The target is protein RecA from a Paracoccaceae bacterium.

Target sequence: MTGNRTRVKVVKNKVAPPFKMTEFDIMYGKGISYSGDLLDLALQGGVVEKMGSWFSYKGEKIAQGREKVKGLLESDDKLMKNVLSDVKDYLELS

Starting binder sequence: PNAAIPGLNAEFARLKYLFFLKRFKRETGVRSMELQEFKRKAREFAKEKGADEEVINFYLDRMTDKQLDATFAYLNQ

Modelled complex:
Amino acid sequence: MTGNRTRVKVVKNKVAPPFKMTEFDIMYGKGISYSGDLLDLALQGGVVEKMGSWFSYKGEKIAQGREKVKGLLESDDKLMKNVLSDVKDYLELS
Amino acid sequence: PNAAIPGLNAEFARLKYLFFLKRFKRETGVRSMELQEFKRKAREFAKEKGADEEVINFYLDRMTDKQLDATFAYLNQ
């Protein structure tokens, strides 16, 4: 085996998204609310569900109201990382 | 305290763009398009749908024919 880390993700069944992110950190750093962006993406991908005023993740209610969900994503690193990972999986696996 | 994940802004910008592309494909049904026409229609679609035009235009301004081909390969799978 010639290189172990270069082959870890080759088995994705579809064409990987083409763009690199390196240049965008400089431009995109103008005080954008990442928690709102993540929540919107999670809703679009079905990762988080909204039922009335309640938001749920993996079948469990996590907060009532958009601002409370955003606060939770900002304060709970484990939840934030799990939701982000699932959003990426949706984009790369569907 | 909750520390920011390195590269998070760029990561979210890419995710926003990918979701935008999927929405564009879903609502227009387009399977291929010439580059300048794609840019024009995509900018119009972003404005009409209230997408993050700063993010979308950043990607569109940098798009080449090769990147457009890769984009449709991704979307058409």

Every structure here is modelled and every effect is a computed estimate, not a measurement.

## Positions 12, 55, 67 and 74

The first mutant puts methionine in place of the binder's Phe12, alanine in place of Val55, aspartate in place of Gln67 and tryptophan in place of Tyr74. The calculation strongly favors it, and it becomes the parent.

The starting binder has no reliable placement on the target. Now Met12, in helix 1, nestles against target Tyr34, Asp37 and Leu38, where a flexible chain may fit better than a rigid ring. Ala55 meets target Tyr28, Trp74 rests on target Val15, and Asp67 grazes target Phe19. The credit cannot be divided among the four.

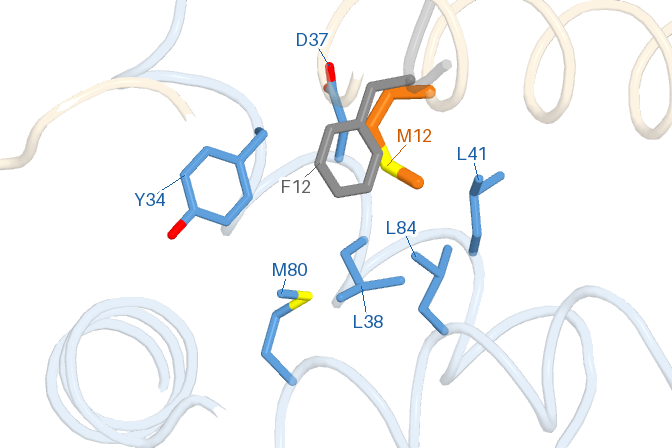
Methionine in place of Phe12 near target Tyr34, Asp37 and Leu38, with the old side chain gray, the new one orange and target residues blue. These views use one predicted model apiece and draw its polar contacts as dashes; the discussion ignores those that don't recur across predictions.

## Positions 7, 9 and 61

Alanine in place of Gly7, arginine in place of Asn9 and glutamate in place of Asp61 are predicted to stabilize the complex. All three pass into the new parent.

Asn9 hydrogen-bonds to the backbone of target Lys30. The longer Arg9 bonds instead to the backbone of target Ile32 and lies along Gly29 and Ile32. Ala7 hardly reaches the target and Glu61 makes no lasting contact, though both residues generally suit helices better than those they replace.

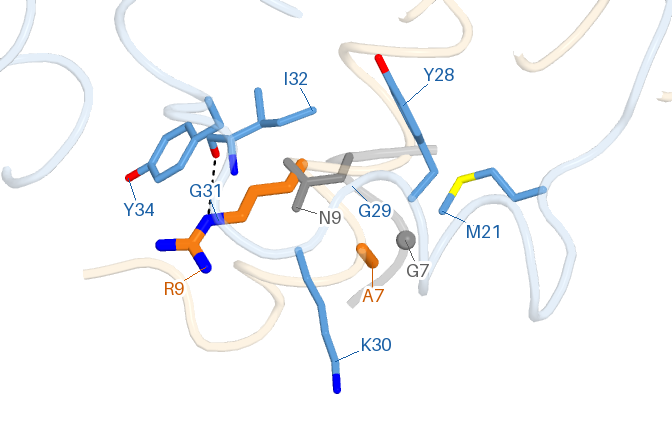
Arginine in place of Asn9 and alanine in place of Gly7, with target Met21, Gly29, Lys30 and Ile32.

## Positions 9 and 55

With asparagine in place of Arg9 and valine in place of Ala55, the prediction is essentially unchanged, and the parent stays.

Asn9 only brushes target Tyr34, and Val55 lacks the packing and backbone hydrogen bond that Ala55 has with target Tyr28. The contacts do not explain why these losses cost so little.

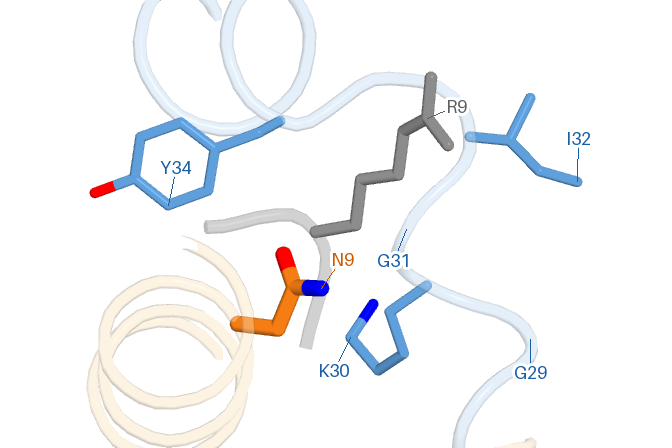
Asparagine in place of Arg9 near target Gly29, Ile32 and Tyr34.

## Positions 9, 15, 19 and 59

This mutant has isoleucine in place of Arg9, tyrosine in place of Leu15, methionine in place of Phe19 and phenylalanine in place of Tyr59. It is strongly disfavored.

No dependable binding arrangement remains. In the parent, Leu15 touches target Leu41 and Lys88, while the binder's Phe19 sits among target Leu41, Gln44, Val87, Tyr90 and Leu91. Reshaping both residues may spoil this largely hydrophobic fit, and isoleucine cannot supply arginine's side-chain hydrogen bond.

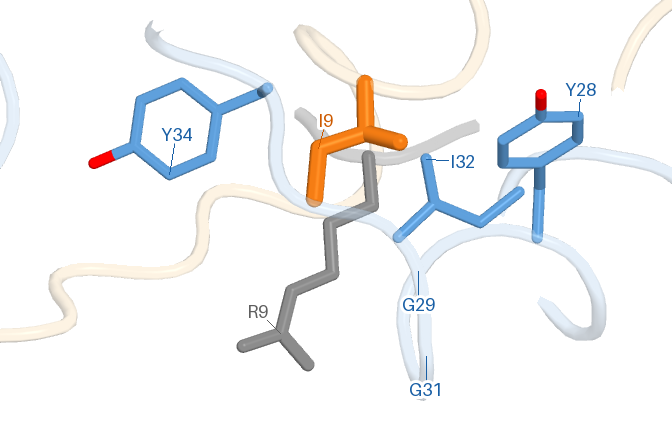
Isoleucine in place of Arg9, with target Tyr28, Gly29 and Ile32.

## Positions 10, 58 and 71

Glutamate in place of Ala10, tryptophan in place of Phe58 and phenylalanine in place of Thr71 are predicted to destabilize the complex greatly.

Position 10 trades target Asp25 for Met21, position 58 trades target Phe24 for Met27, and Phe71 still just skims target Pro18. The larger side chains may disturb helix 1, since Ile5, Arg9 and Leu15 each lose an interaction.

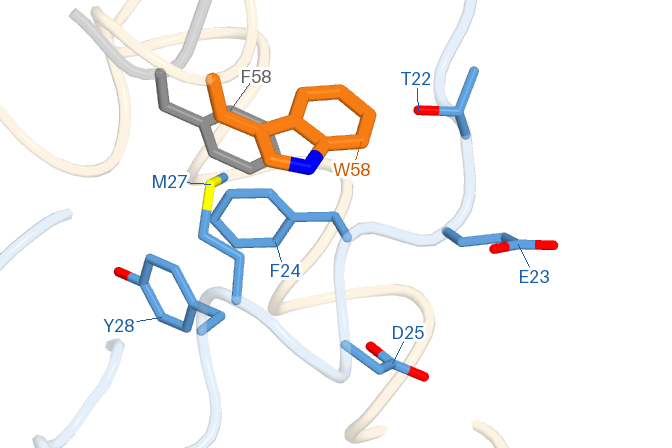
Tryptophan in place of Phe58 beside target Phe24 and Met27.

## Positions 11 and 19

The calculation strongly disfavors glutamine in place of Glu11 together with leucine in place of Phe19.

Neutral Gln11 reduces a salt bridge with target Lys88 to a hydrogen bond. Leu19 keeps target Gln44 and Leu91 but misses Leu41, Val87 and Tyr90, and the binder shifts. Leucine is hydrophobic, but probably too small to stand in for the ring.

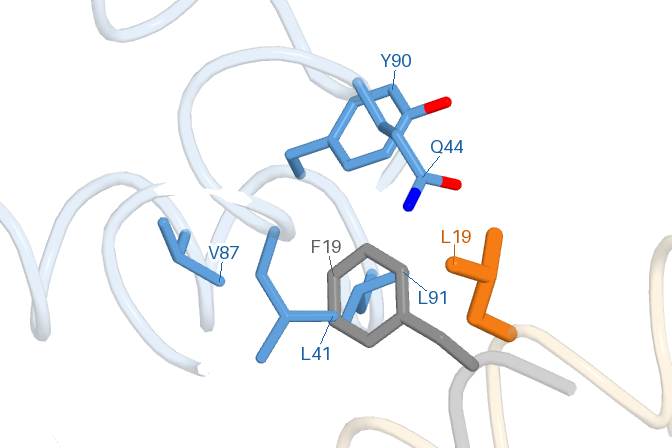
Leucine in place of Phe19 among target Leu41, Gln44, Val87, Tyr90 and Leu91.

## Positions 8, 18, 19 and 58

Here the binder takes isoleucine in place of Leu8, phenylalanine in place of Leu18, asparagine in place of Phe19 and glutamine in place of Phe58. The mutant is disfavored.

Ile8 and Gln58 keep their predecessors' partners, while Phe18 exchanges target Leu91 for Phe19 and Leu93. Asn19 hydrogen-bonds to target Gln44 but gives up Val87 and Tyr90, and binder Leu15 and Lys16 leave target Leu41. The polar bond apparently does not repay the lost packing.

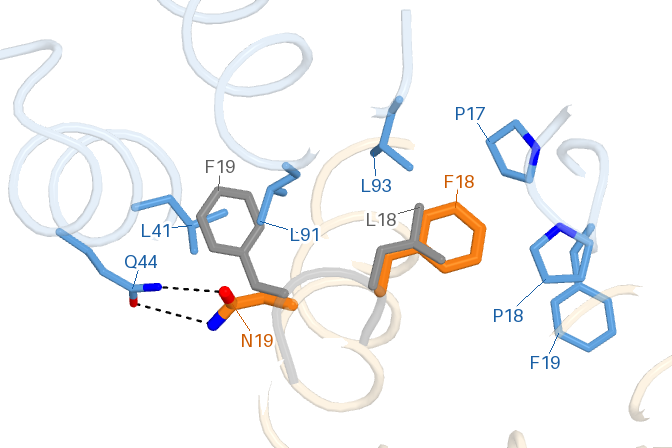
Asparagine in place of Phe19 and phenylalanine in place of Leu18, with target Pro17, Pro18, Gln44 and Leu91.

## Positions 12 and 15

Phenylalanine in place of Met12 and aspartate in place of Leu15 bring a large predicted destabilization.

The binder no longer settles into a credible position. Phe12 restores the ring of the similarly unsettled starting design, and Asp15 would put a charge against hydrophobic target Leu41. Either could be responsible.

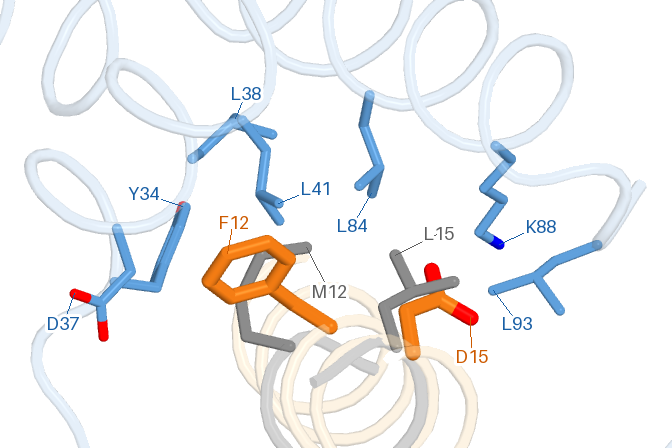
Phenylalanine in place of Met12 and aspartate in place of Leu15, near target Tyr34, Leu38, Leu41 and Lys88.

## Positions 9, 62, 63 and 77

A mutant with glycine in place of Arg9, isoleucine in place of Arg62, tyrosine in place of Met63 and tyrosine in place of Gln77 is heavily disfavored.

The binder moves, with Ile62 and Tyr63 against target Phe19 and Tyr77 along target Asn13, Lys14 and Val15. Gly9 holds nothing, and Ile5 and Leu8 lose target Tyr34 and Met80, respectively. The new contacts seem a poor exchange for those at the start of helix 1.

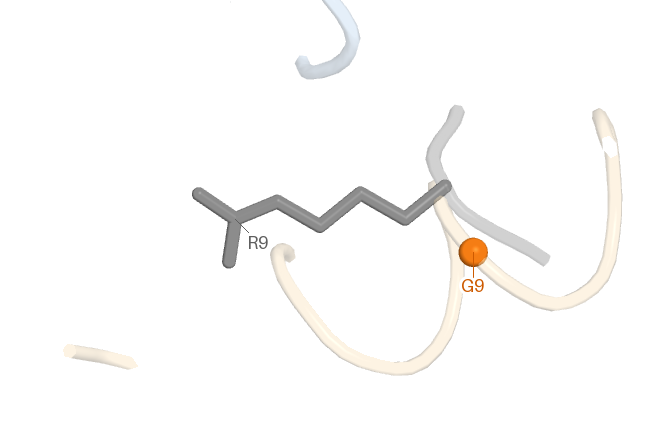
Glycine in place of Arg9, with the parent overlaid on the new pose and no target residue near enough to draw.

## Positions 1 and 54

Histidine in place of Pro1 and leucine in place of Glu54 make no appreciable difference to the calculation, so neither is kept.

Pro1 has only glancing contacts to lose, and Leu54 leans on target Tyr28 as Glu54 does. The binder shifts and three of its residues leave target Phe19, suggesting that those contacts matter little.

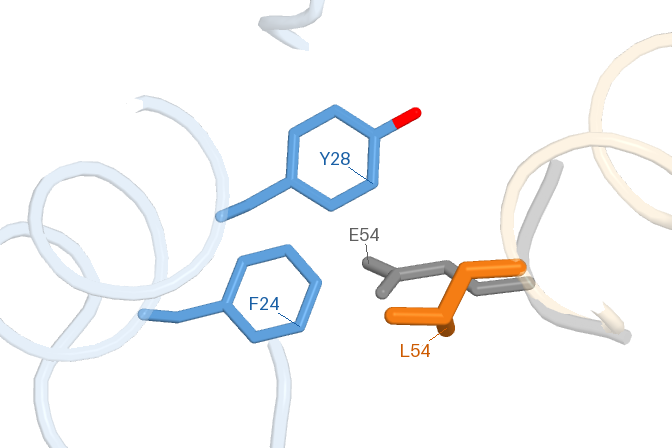
Leucine in place of Glu54 near target Phe24 and Tyr28, with the parent overlaid on the new pose.

## Positions 7 and 9

Glycine in place of Ala7 and asparagine in place of Arg9 are predicted to destabilize the complex.

These reversions remove a faint contact with target Met21 and the hydrogen bond to target Ile32. Binder Ile5, Leu8 and Ala13 also lose packing. Because Glu61 remains, the result suggests that the earlier gain owes something to Ala7, Arg9 or both.

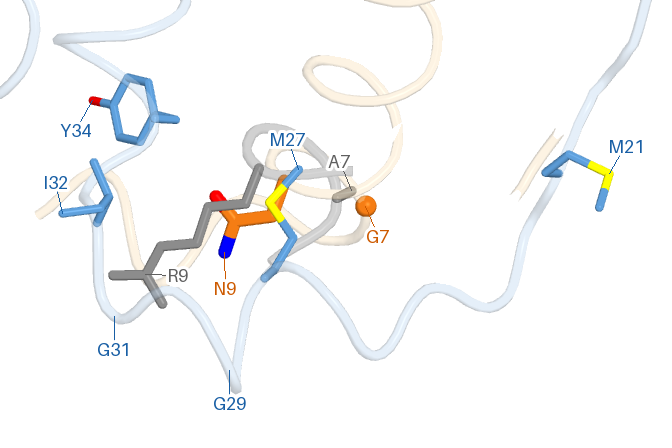
Asparagine in place of Arg9 and glycine in place of Ala7, with target Met21, Gly29, Ile32 and Tyr34.

## Positions 15, 16 and 19

Serine in place of Leu15, arginine in place of Lys16 and isoleucine in place of Phe19 are strongly disfavored.

The model finds no convincing placement. All three parent residues touch target Leu41, and Lys16 also forms a salt bridge with target Asp37. Arginine preserves the charge, so the loss of hydrophobic bulk at 15 and 19 is a plausible cause.

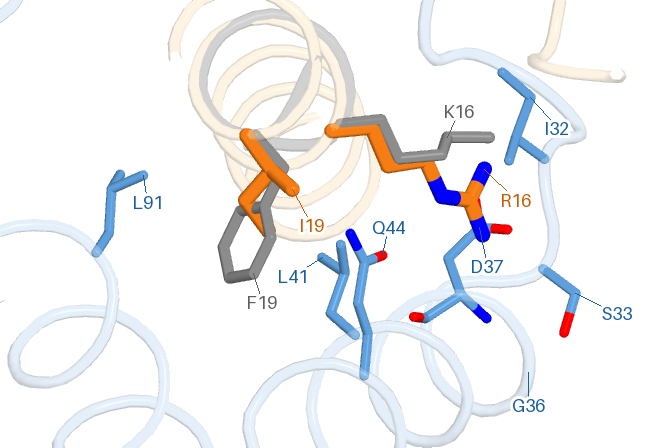
Isoleucine in place of Phe19 and arginine in place of Lys16, laid onto the parent's pose near target Asp37, Leu41 and Leu91.

## Positions 8 and 16

With isoleucine in place of Leu8 and isoleucine in place of Lys16, predicted stability falls sharply.

Ile8 still meets target Tyr34 and Met80. Ile16 touches target Asp37 but cannot pair with its charge, and loses Leu41. Lysine seems suited here because it offers both a long hydrocarbon stem and a positive tip.

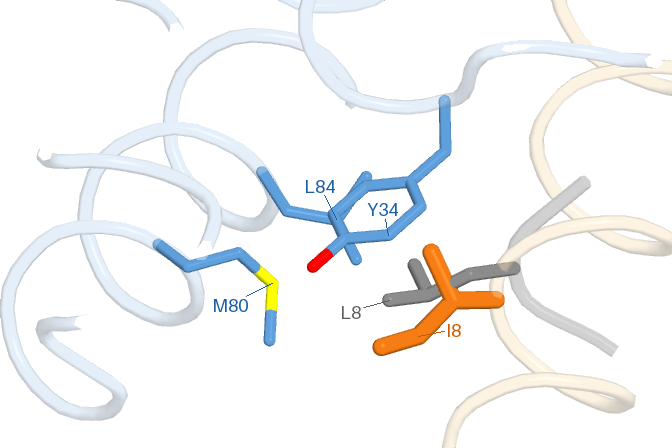
Isoleucine in place of Leu8 beside target Tyr34, Met80 and Leu84.

## Positions 1 and 9

The calculation disfavors serine in place of Pro1 combined with asparagine in place of Arg9.

Neither new residue engages the target steadily, and Ile5 and Leu8 again lose packing. That loss accompanies every return to Asn9, so arginine may help seat this end of the helix, although the return costs little when paired with Val55.

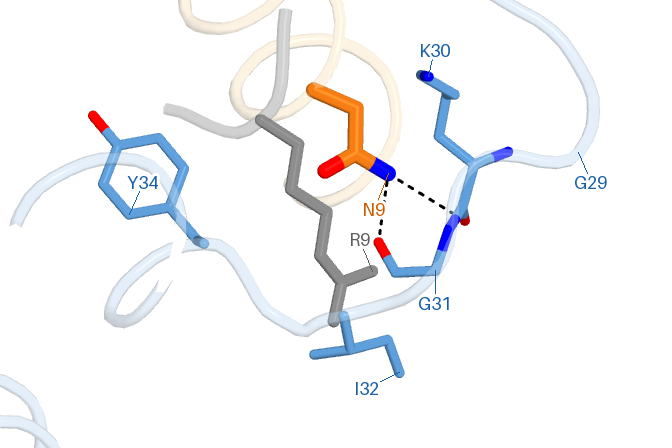
Asparagine in place of Arg9, shown with target Gly29, Lys30 and Ile32.

## Positions 11 and 17

Proline in place of Glu11 and tryptophan in place of Tyr17 are predicted to destabilize the complex severely.

Trp17 keeps tyrosine's contact with target Phe19. Pro11 loses both target Met21 and the salt bridge to Lys88. Lacking a backbone amide hydrogen, proline may also distort helix 1.

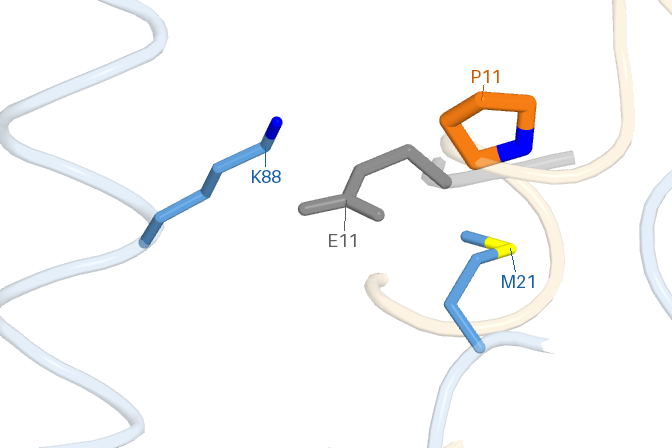
Proline in place of Glu11, with target Met21 and Lys88.

## Positions 9, 19 and 59

This mutant carries glutamate in place of Arg9, tyrosine in place of Phe19 and isoleucine in place of Tyr59. It is disfavored by the calculation.

Glu9 loses the bond to target Ile32. Tyr19 remains aromatic yet misses target Val87 and Tyr90, perhaps because its hydroxyl fits poorly. Ile59 adds target Phe24, but binder Arg14 comes close to target Lys88, a potentially repulsive pairing.

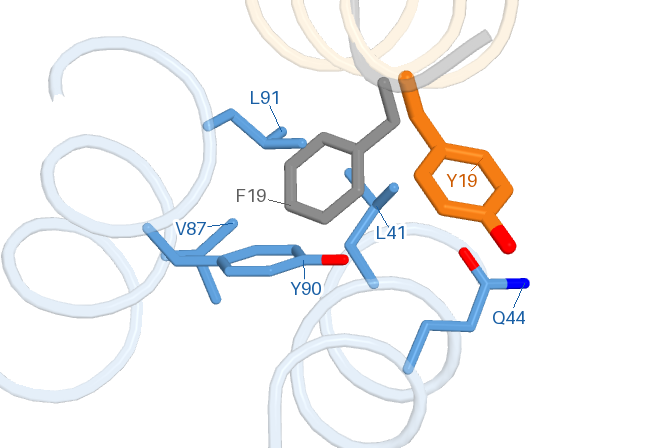
Tyrosine in place of Phe19 among target Leu41, Gln44, Val87, Tyr90 and Leu91.

## Positions 14 and 55

Glutamine in place of Arg14 and valine in place of Ala55 are predicted to stabilize the complex, and this mutant becomes the parent.

Arg14 only skirts the target from Pro17 to Met21, whereas Gln14 sits against target Ala16 and hydrogen-bonds to its backbone. The binder shifts, Val55 leaves target Tyr28 to graze Phe24, and Arg9 loses its bond to target Ile32. Gln14 is the likelier contributor, though it is never tested alone.

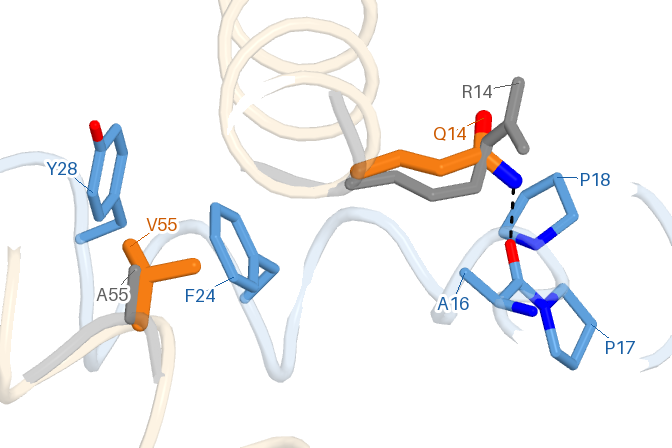
Glutamine in place of Arg14 and valine in place of Ala55 near target Ala16, Phe24 and Tyr28, with the parent overlaid on the new pose.

## Positions 11, 16, 71 and 73

Glutamine in place of Glu11, arginine in place of Lys16, leucine in place of Thr71 and aspartate in place of Ala73 are strongly disfavored.

Arg16 retains the salt bridge to target Asp37 and adds a hydrogen bond to target Tyr28, while Leu71 and Asp73 make no steady contact. Gln11 rests on target Leu84 without the Lys88 salt bridge, the most evident loss.

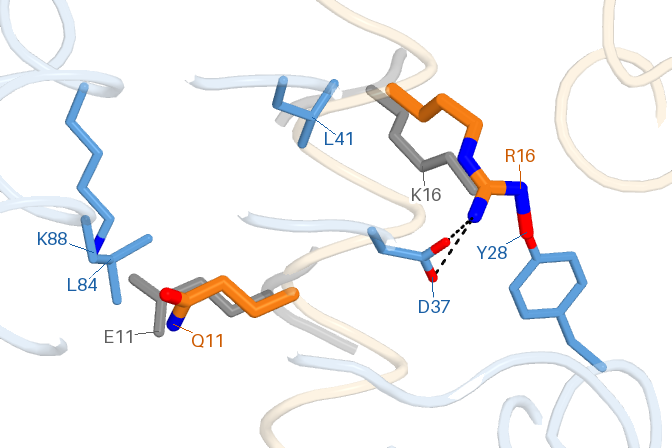
Arginine in place of Lys16 and glutamine in place of Glu11, with target Tyr28, Asp37, Leu84 and Lys88.

## What the target wants

The best design is the mutant that introduces Gln14 and restores Val55. It also carries Ala7, Arg9, Met12, Glu61, Asp67 and Trp74, and is confidently modelled and strongly favored over the start.

Final binder sequence: PNAAIPALRAEMAQLKYLFFLKRFKRETGVRSMELQEFKRKAREFAKEKGADEEVINFYLERMTDKDLDATFAWLNQ

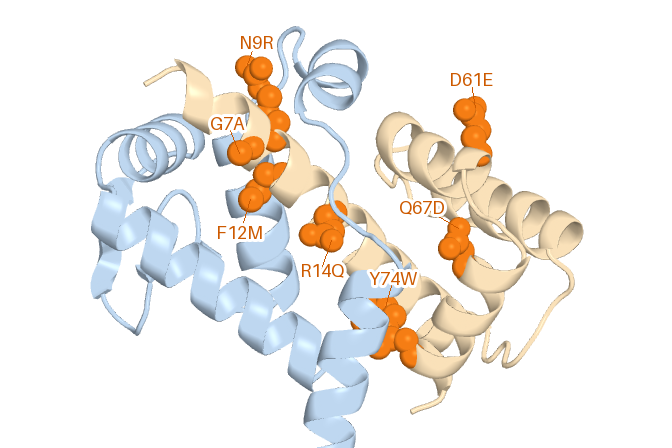
The final complex, with the target pale blue, the binder pale orange and side chains that differ from the start as orange spheres.

The predictions favor an interface carried by helix 1. Its hydrophobic face has Ile5 and Leu8 on target Tyr34, flexible Met12 by target Tyr34 and Leu38, Leu15 on target Leu41, and Phe19 among target Leu41, Val87, Tyr90 and Leu91. Flanking it, acidic Glu11 pairs with target Lys88 and basic Lys16 with target Asp37. Gln14 and Lys22 hydrogen-bond to the backbones of target Ala16 and Ser94, respectively, and the long Arg9 lies over target Tyr28 and Gly29.

The other helices add aromatic packing, with Phe58 on target Phe24, Tyr59 on target Phe19 and Trp74 on target Val11 and Leu91. Arg62 adds a salt bridge to target Glu23.

Although these mutations always come in groups, every mutant that replaces binder Glu11, Leu15, Lys16 or Phe19 is disfavored. The predictions therefore argue against neutralizing either charge, against small or polar residues at 15 and 19, and against proline within helix 1.